Shaping a nanobody against an AbiEii/AbiGii family toxin

The starting design is a 123-residue nanobody facing an actinomycete nucleotidyl transferase of the AbiEii/AbiGii toxin family, possibly just one domain of it. Every structure and outcome here is a computer prediction, not a laboratory measurement.

Target: MARTRTPRQALGEHFAEKLHALTRDYGDWPNTRVKDLVDLVLLIENGLAPDGELVDVCRHVFTVRATHALPEEIPDLPPRWDIDYPTQAQGLTNVPADLSSALGFVRDFWQRTIACDHGGRERH

Starting nanobody: QVQLVESGGGLVQAGGSLRLSCAASGFDSDDAVGGWYRQAPGKEREFVAAIAWSGGITYYADSVKGRFTISRDNAKNTVYLQMNSLKPEDTAVYYCAVPVEDYGSPRGYSDYWGQGTQVTVSS

A model of the two together, with the target as the first chain:
């Protein structure tokens, strides 16, 4: 396939991939995706819109990956990330320094985004 | 293209020490995580330890905390597991694992596994 992505499509795909990795249950293996939370904040701050196109991209990625359902709410993250997240955010401007602020920022964005998701929404 | 070569297993008396190595090639990622699982005969595979490449954050199963230390040599792309105060219940095949970010994969990452190295702790 010779299709090219726009810069906006690339941001949406990156968001969807990071959201999938962040929210996956790794079983016995610890969730080590702390950097994905930092990256989600940065993607939002770089102009990603909370709209139906993003929902469609996320649904596609989660369908293809097939490990878990697209979340309605981003789940709580491991408690140890209160320590791990500040290490990954250190030195970055425009990224919250603490876990609860970063998670809250991404949760708010996701709630606004998923509010655009009506699988049976009217197109008329 | 990722290859894992495990070494360092063997037979050791209880209270003794061993150092496992896992040399990895074919990946370069700040998101890479190296680690170890183990599986004793008739039991499910269990997590032992992991180290995140970026920041050096380490993770341990409760059963090995304080006795095992995971580390990485960046120059050699090698992950080490220093096992001290070994107990007979540590007897298992130890597997190196390196999950790496791979957005082309259906899983969003690829898990790479070694062939395993036997650790036997005699009483």
């Amino acid at each position: 396939m010779a299709r090219t992505r726009t810069p906006r499509q690339a941001l949406g795909e990156h968001f969807a991939e990071k959201l999938h990795a962040l929210t996956r249950d790794y079983g016995d293996w610890p969730n080590t995706r702390v950097k994905d939370l930092v990256d989600l904040v940065l993607l939002i701050e770089n102009g990603l819109a909370p709209d139906g196109e993003l929902v469609d991209v996320c649904r596609h990625v989660f369908t293809v990956r097939a490990t878990h359902a697209l979340p309605e709410e981003i789940p709580d993250l491991p408690p140890r990330w209160d320590i791990d997240y500040p290490t990954q955010a250190q030195g970055l401007t425009n990224v919250p320094a603490d876990l609860s602020s970063a998670l809250g920022f991404v949760r708010d964005f996701w709630q606004r985004t998923i509010a655009c998701d009506h699988g049976g929404r009217e197109r008329h | 293209q990722v290859q894992l070569v495990e070494s360092g297993g063997g037979l050791v008396q209880a209270g003794g020490s061993l150092r496992l190595s896992c040399a990895a090639s074919g990946f370069d990622s700040d998101d890479a995580v190296g680690g170890w699982y183990r599986q004793a005969p008739g039991k499910e595979r269990e997590f032992v330890a992991a180290i995140a490449w970026s920041g050096g954050i380490t993770y341990y199963a409760d059963s090995v905390k304080g006795r095992f230390t995971i580390s990485r040599d960046n120059a050699k792309n090698t992950v080490y597991l220093q096992m001290n105060s070994l107990k007979p219940e540590d007897t298992a095949v130890y597997y190196c694992a390196v999950p790496v970010e791979d957005y082309g994969s259906p899983r969003g990452y690829s898990d790479y596994w070694g062939q395993g190295t036997q650790v036997t702790v005699s009483s």

Residues are numbered sequentially along each chain, not by an antibody scheme. The binder's Y37, F47, A50, A97 and P99 gather around W29 in a target loop, and its V33 meets target T32. In CDR2, I57 lies against target D84, T58 makes a backbone hydrogen bond to target R80, and Y59 covers target P30, T32 and R80. In CDR3, Y103 rests on the target's helical E17 and K18. Each step makes substitutions in the parent, the best design so far.

1. Q: What do S54G in CDR2 and P99G in CDR3 do? A: The variant is expected to be a weaker binder, and has no reliable placement. S54 only grazes target Q88, whereas P99 lies against target W29, so losing the rigid proline ring is the likelier cause.

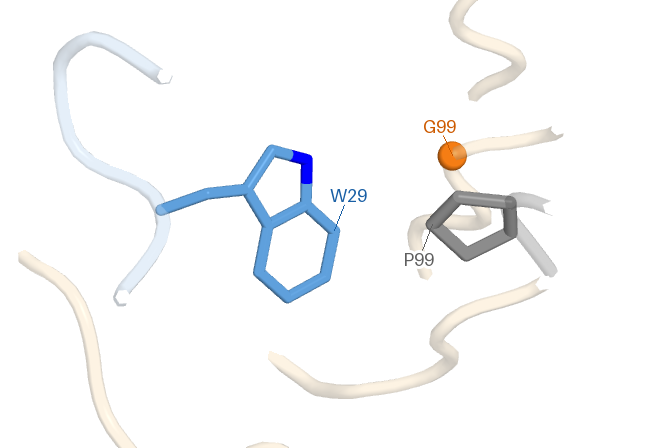
P99G beside target W29, with the old side chain in gray, the new in orange and the target in blue. In every panel, a dashed line is a polar contact in that particular model; a bond that most other predictions lack is treated as absent in the text.

2. Q: How do G55N in CDR2 and D102S in CDR3 fare? A: A stronger binder is expected, and this becomes the parent. Where glycine hardly reached target Q88, the N55 amide hydrogen-bonds to it. S102 turns a faint contact with target R65 into a backbone hydrogen bond. The binder's neighboring E101 now engages target H20 and A21 and forms a salt bridge with target R24. Either substitution could be responsible.

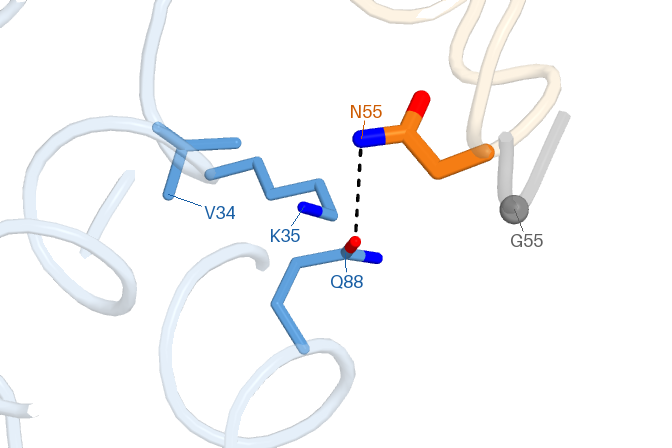
G55N with target V34, K35 and Q88.

3. Q: What follows from G35S in CDR1 and Y109F in CDR3? A: Expect a much weaker binder, with no dependable pose. G35 only skims target W29, and Y109 target R24. Such light contacts do not explain so large a loss.

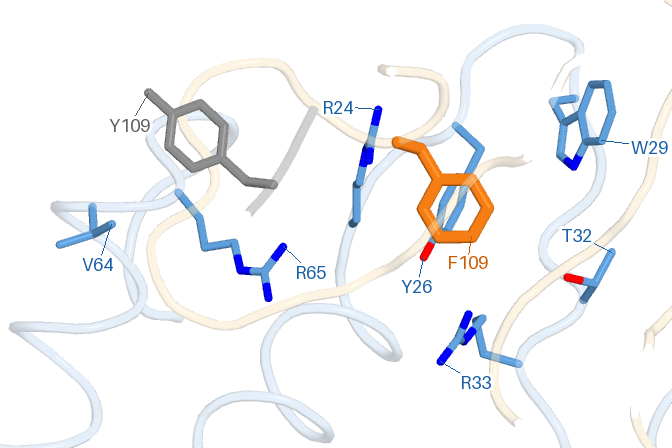
Y109F overlaid on the parent's pose, with target R24, Y26 and R33.

4. Q: And Y59K in CDR2 with Y103Q in CDR3? A: This is expected to be a far weaker binder, and its position is unresolved. Y59 spans target P30, T32 and R80, while Y103 lies on target E17 and K18. Flexible chains probably replace these broad rings poorly, and lysine may be repelled by target R80.

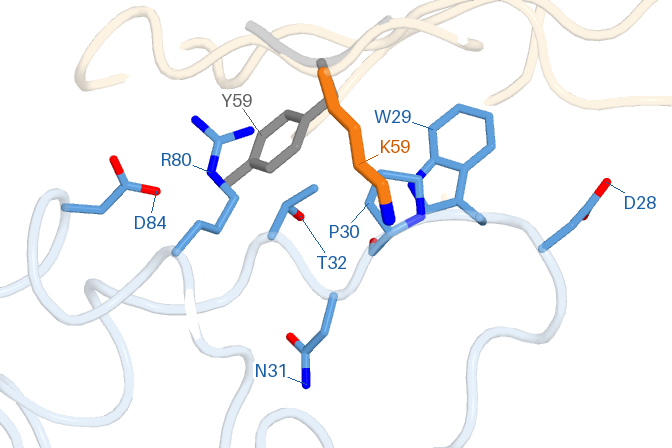
Y59K overlaid on the parent's pose, with target P30, T32 and R80.

5. Q: What about Y59H in CDR2 with E101Q in CDR3? A: The prediction is a weaker binder. H59 keeps the tyrosine's partners, but neutral Q101 gives up the salt bridge to target R24 and the hydrogen bond to target H20. That points to the missing charge.

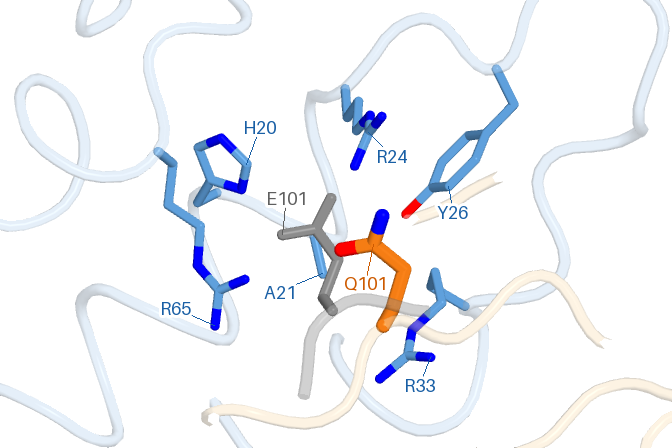
E101Q with target H20, A21 and R24.

6. Q: How does CDR3 respond to P99R and E101D? A: A much weaker binder is expected, with no trustworthy pose. Arginine replaces the compact ring beside target W29. Aspartate keeps the charge of E101 but may be too short for target R24 and H20. The two effects cannot be separated.

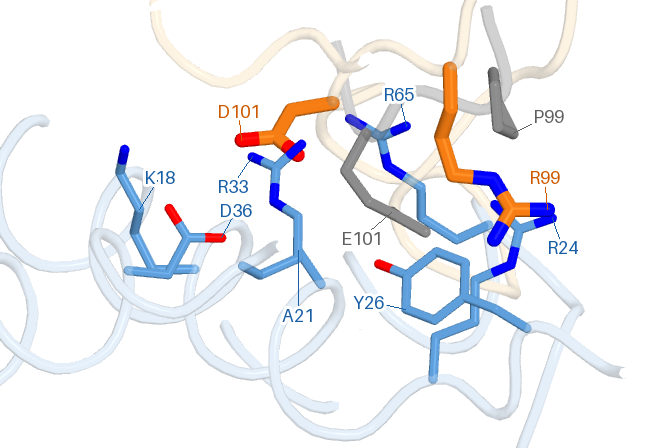
E101D and P99R overlaid on the parent's pose, with target A21, R24 and R33.

7. Q: What comes of D31Q in CDR1 and A50Y in CDR2? A: The pair is expected to give a far weaker binder, which finds no settled position. In the parent, D31 has a backbone hydrogen bond to target R33, and A50 sits against target W29. Tyrosine may crowd that tryptophan, and glutamine removes a charge near basic target residues.

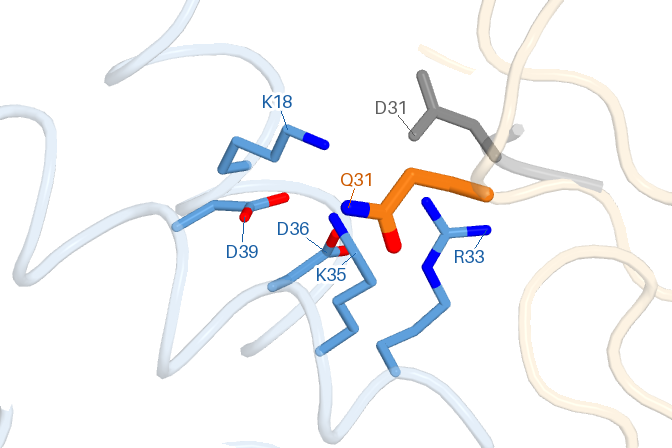
D31Q overlaid on the parent's pose, with target K18, R33 and K35.

8. Q: Where do S54R in CDR2 and Y103H in CDR3 lead? A: They lead to what is expected to be a weaker binder. Position 54 makes no lasting contact before or after. H103 loses the tyrosine's hold on target E17 and K18, perhaps because its ring is smaller.

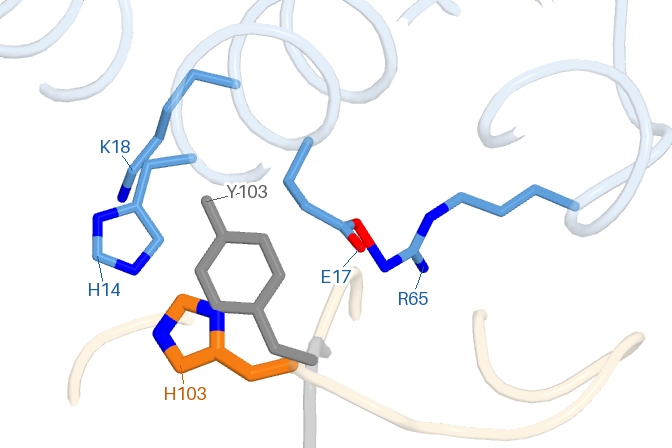
Y103H with target E17, K18 and R65.

9. Q: What happens with G35F in CDR1 and P99V in CDR3? A: The expected result is a much weaker binder, without a credible pose. Both positions border target W29. Phenylalanine may not fit where glycine stood, and valine lacks proline's backbone constraint.

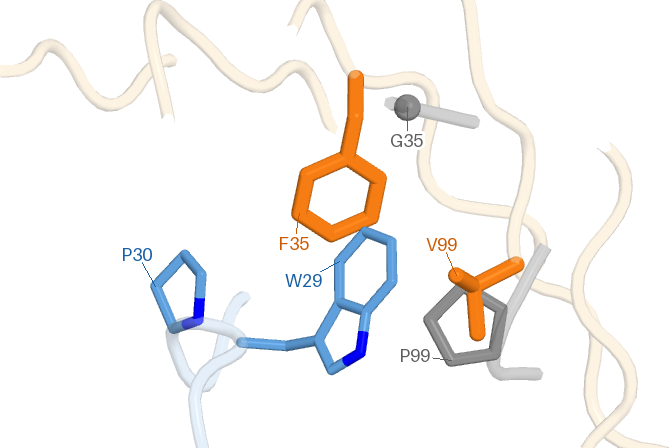
G35F and P99V with target W29 and P30.

10. Q: How do G34H in CDR1 and I57F in CDR2 compare? A: This is expected to be about as strong a binder as the parent, which stays. F57 extends from target D84 to target V34 and T87. However, H34 loses glycine's faint touch on target W29, and N55 no longer nestles against target Q88. Gains and losses seem to cancel.

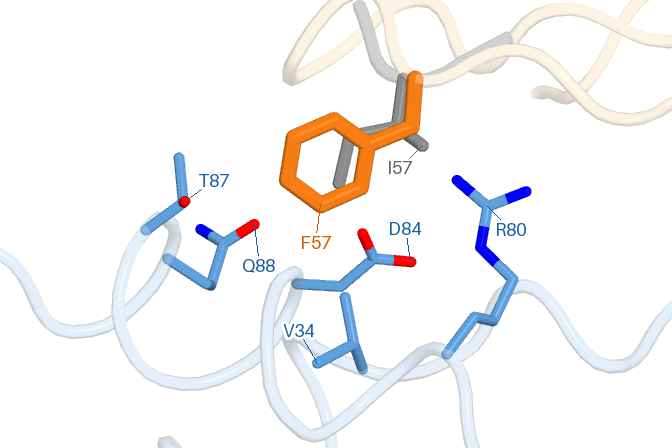
I57F with target V34, D84 and T87.

11. Q: What of I57T in CDR2 with Y103S in CDR3? A: A far weaker binder is predicted, and its placement is uncertain. Both side chains shrink, plausibly giving up surface against target D84 at one site and target E17 and K18 at the other.

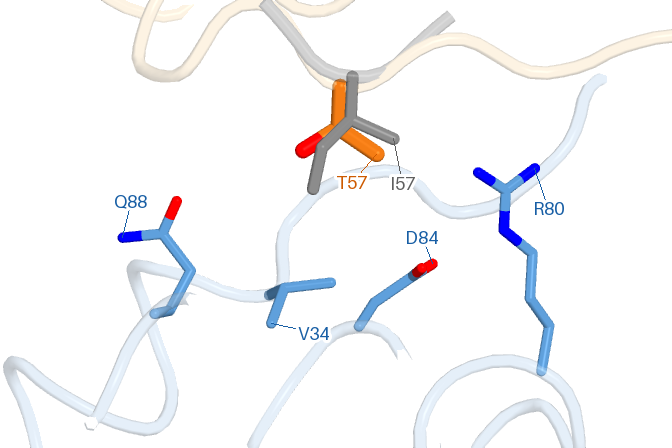
I57T with target R80, D84 and Q88.

12. Q: And I57S in CDR2 with Y109M in CDR3? A: The variant is expected to be a weaker binder. S57 only brushes target R80 and D84, where isoleucine sat snugly on the latter. M109 loses the tyrosine's slight contact with target R24. Position 57 appears to need bulk.

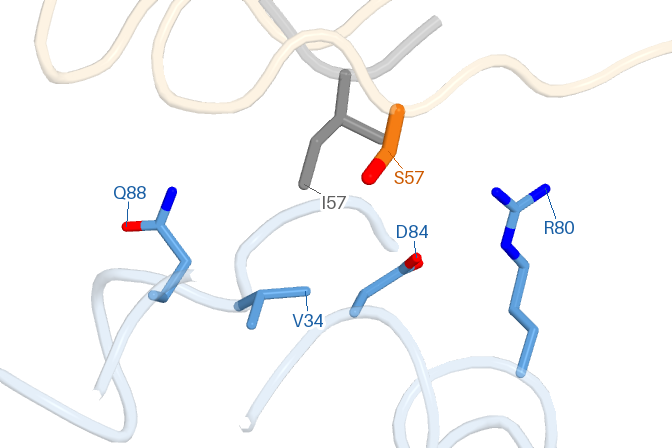
I57S with target R80, D84 and Q88.

13. Q: What do D31S in CDR1 and Y59I in CDR2 bring? A: Expect a far weaker binder, with no well-defined pose. Serine removes the acid near target R33, and isoleucine takes away the flat ring over target P30, T32 and R80. Either could matter.

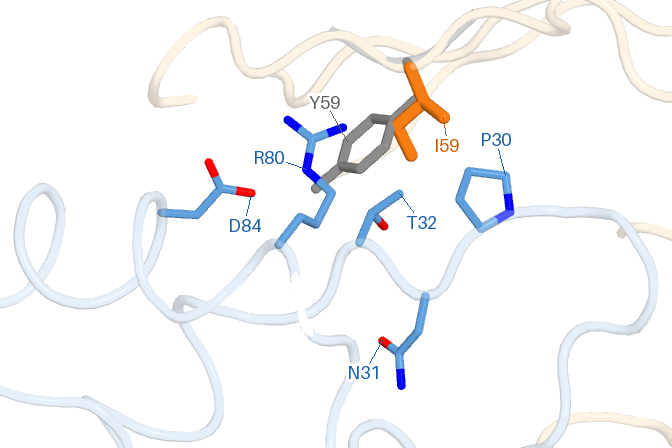
Y59I overlaid on the parent's pose, with target P30, T32 and R80.

14. Q: How do D31R in CDR1 and I57V in CDR2 turn out? A: This is expected to be a much weaker binder, and it cannot be placed reliably. Valine trims the side chain against target D84. Arginine reverses the charge near target R33, probably the larger disturbance.

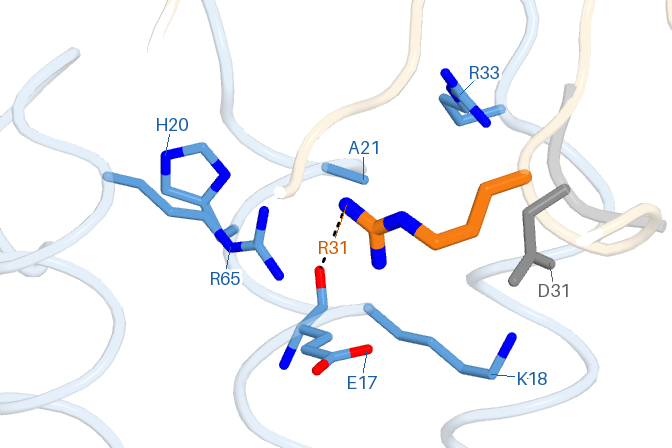
D31R with target K18, R33 and R65.

15. Q: What results from V33D in CDR1 and R107S in CDR3? A: The design is expected to be a stronger binder and becomes the parent. D33 keeps valine's contacts with target W29 and T32 and adds hydrogen bonds to both. R107 had no stable partner, whereas S107 makes a backbone hydrogen bond to target R24, perhaps helped by the removal of a like charge. The credit cannot be divided.

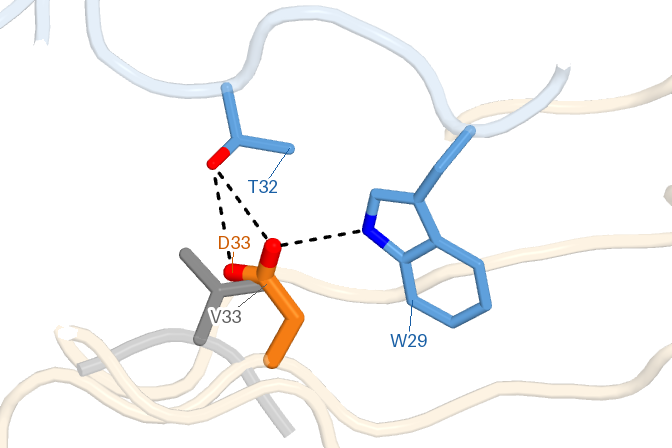
V33D with target W29 and T32.

16. Q: What do G34A in CDR1 and A52Y in CDR2 do? A: A stronger binder is expected, and both are kept. A34, like glycine, only grazes target W29. Y52 lays its ring against target T32 and K35, where alanine scarcely reached T32, making it the likelier contributor. E101 also gains contact with target Y26. These gains apparently outweigh D33 sitting less snugly on target W29 and D31 approaching the like-charged target D36 and D39.

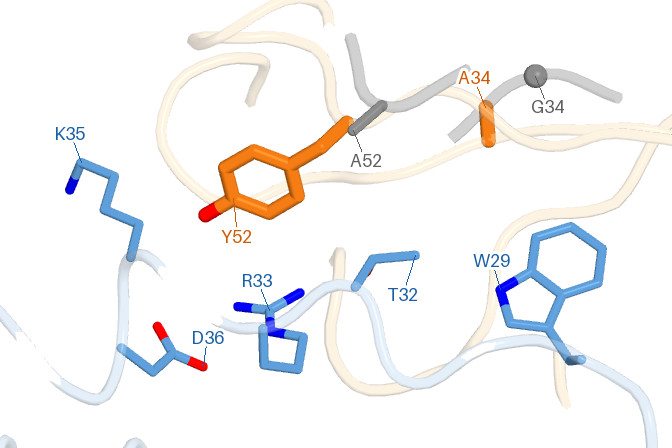
A52Y and G34A with target W29, T32 and K35.

The best design comes from step 16 and carries V33D, G34A, A52Y, G55N, D102S and R107S. Its interface is modelled with confidence, and it is expected to be a far stronger binder than the start.

Final nanobody: QVQLVESGGGLVQAGGSLRLSCAASGFDSDDADAGWYRQAPGKEREFVAAIYWSNGITYYADSVKGRFTISRDNAKNTVYLQMNSLKPEDTAVYYCAVPVESYGSPSGYSDYWGQGTQVTVSS

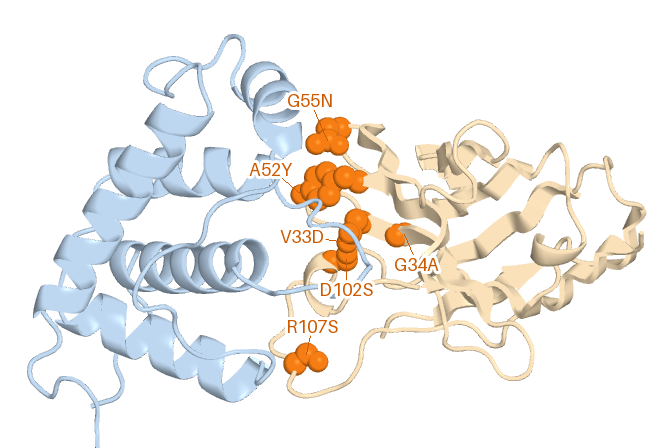
The final complex, with the target pale blue, the binder pale orange and side chains that differ from the start as orange spheres.

What does this target want? The predictions favor enclosing its W29 with the binder's aromatic Y37 and F47 and compact A50, A97 and P99. They favor aromatic rings at binder positions 52 and 59, over target T32, K35, P30 and R80. A large hydrophobic side chain suits position 57, against target D84, and an amide suits 55, facing target Q88.

Acids are favored at the binder's polar contacts. In the final model, D31 forms salt bridges with target K18 and K35, D33 hydrogen-bonds to target W29 and T32, and E101 and D111 pair with target R24.

The predictions discourage replacing the binder's P99, D31 or Y59, enlarging G35 or A50, shrinking I57, and neutralizing or shortening E101. They also favor keeping Y103 and Y109, although neither is a firm contact in the final model. All substitutions come in pairs, so each single-position preference remains an inference.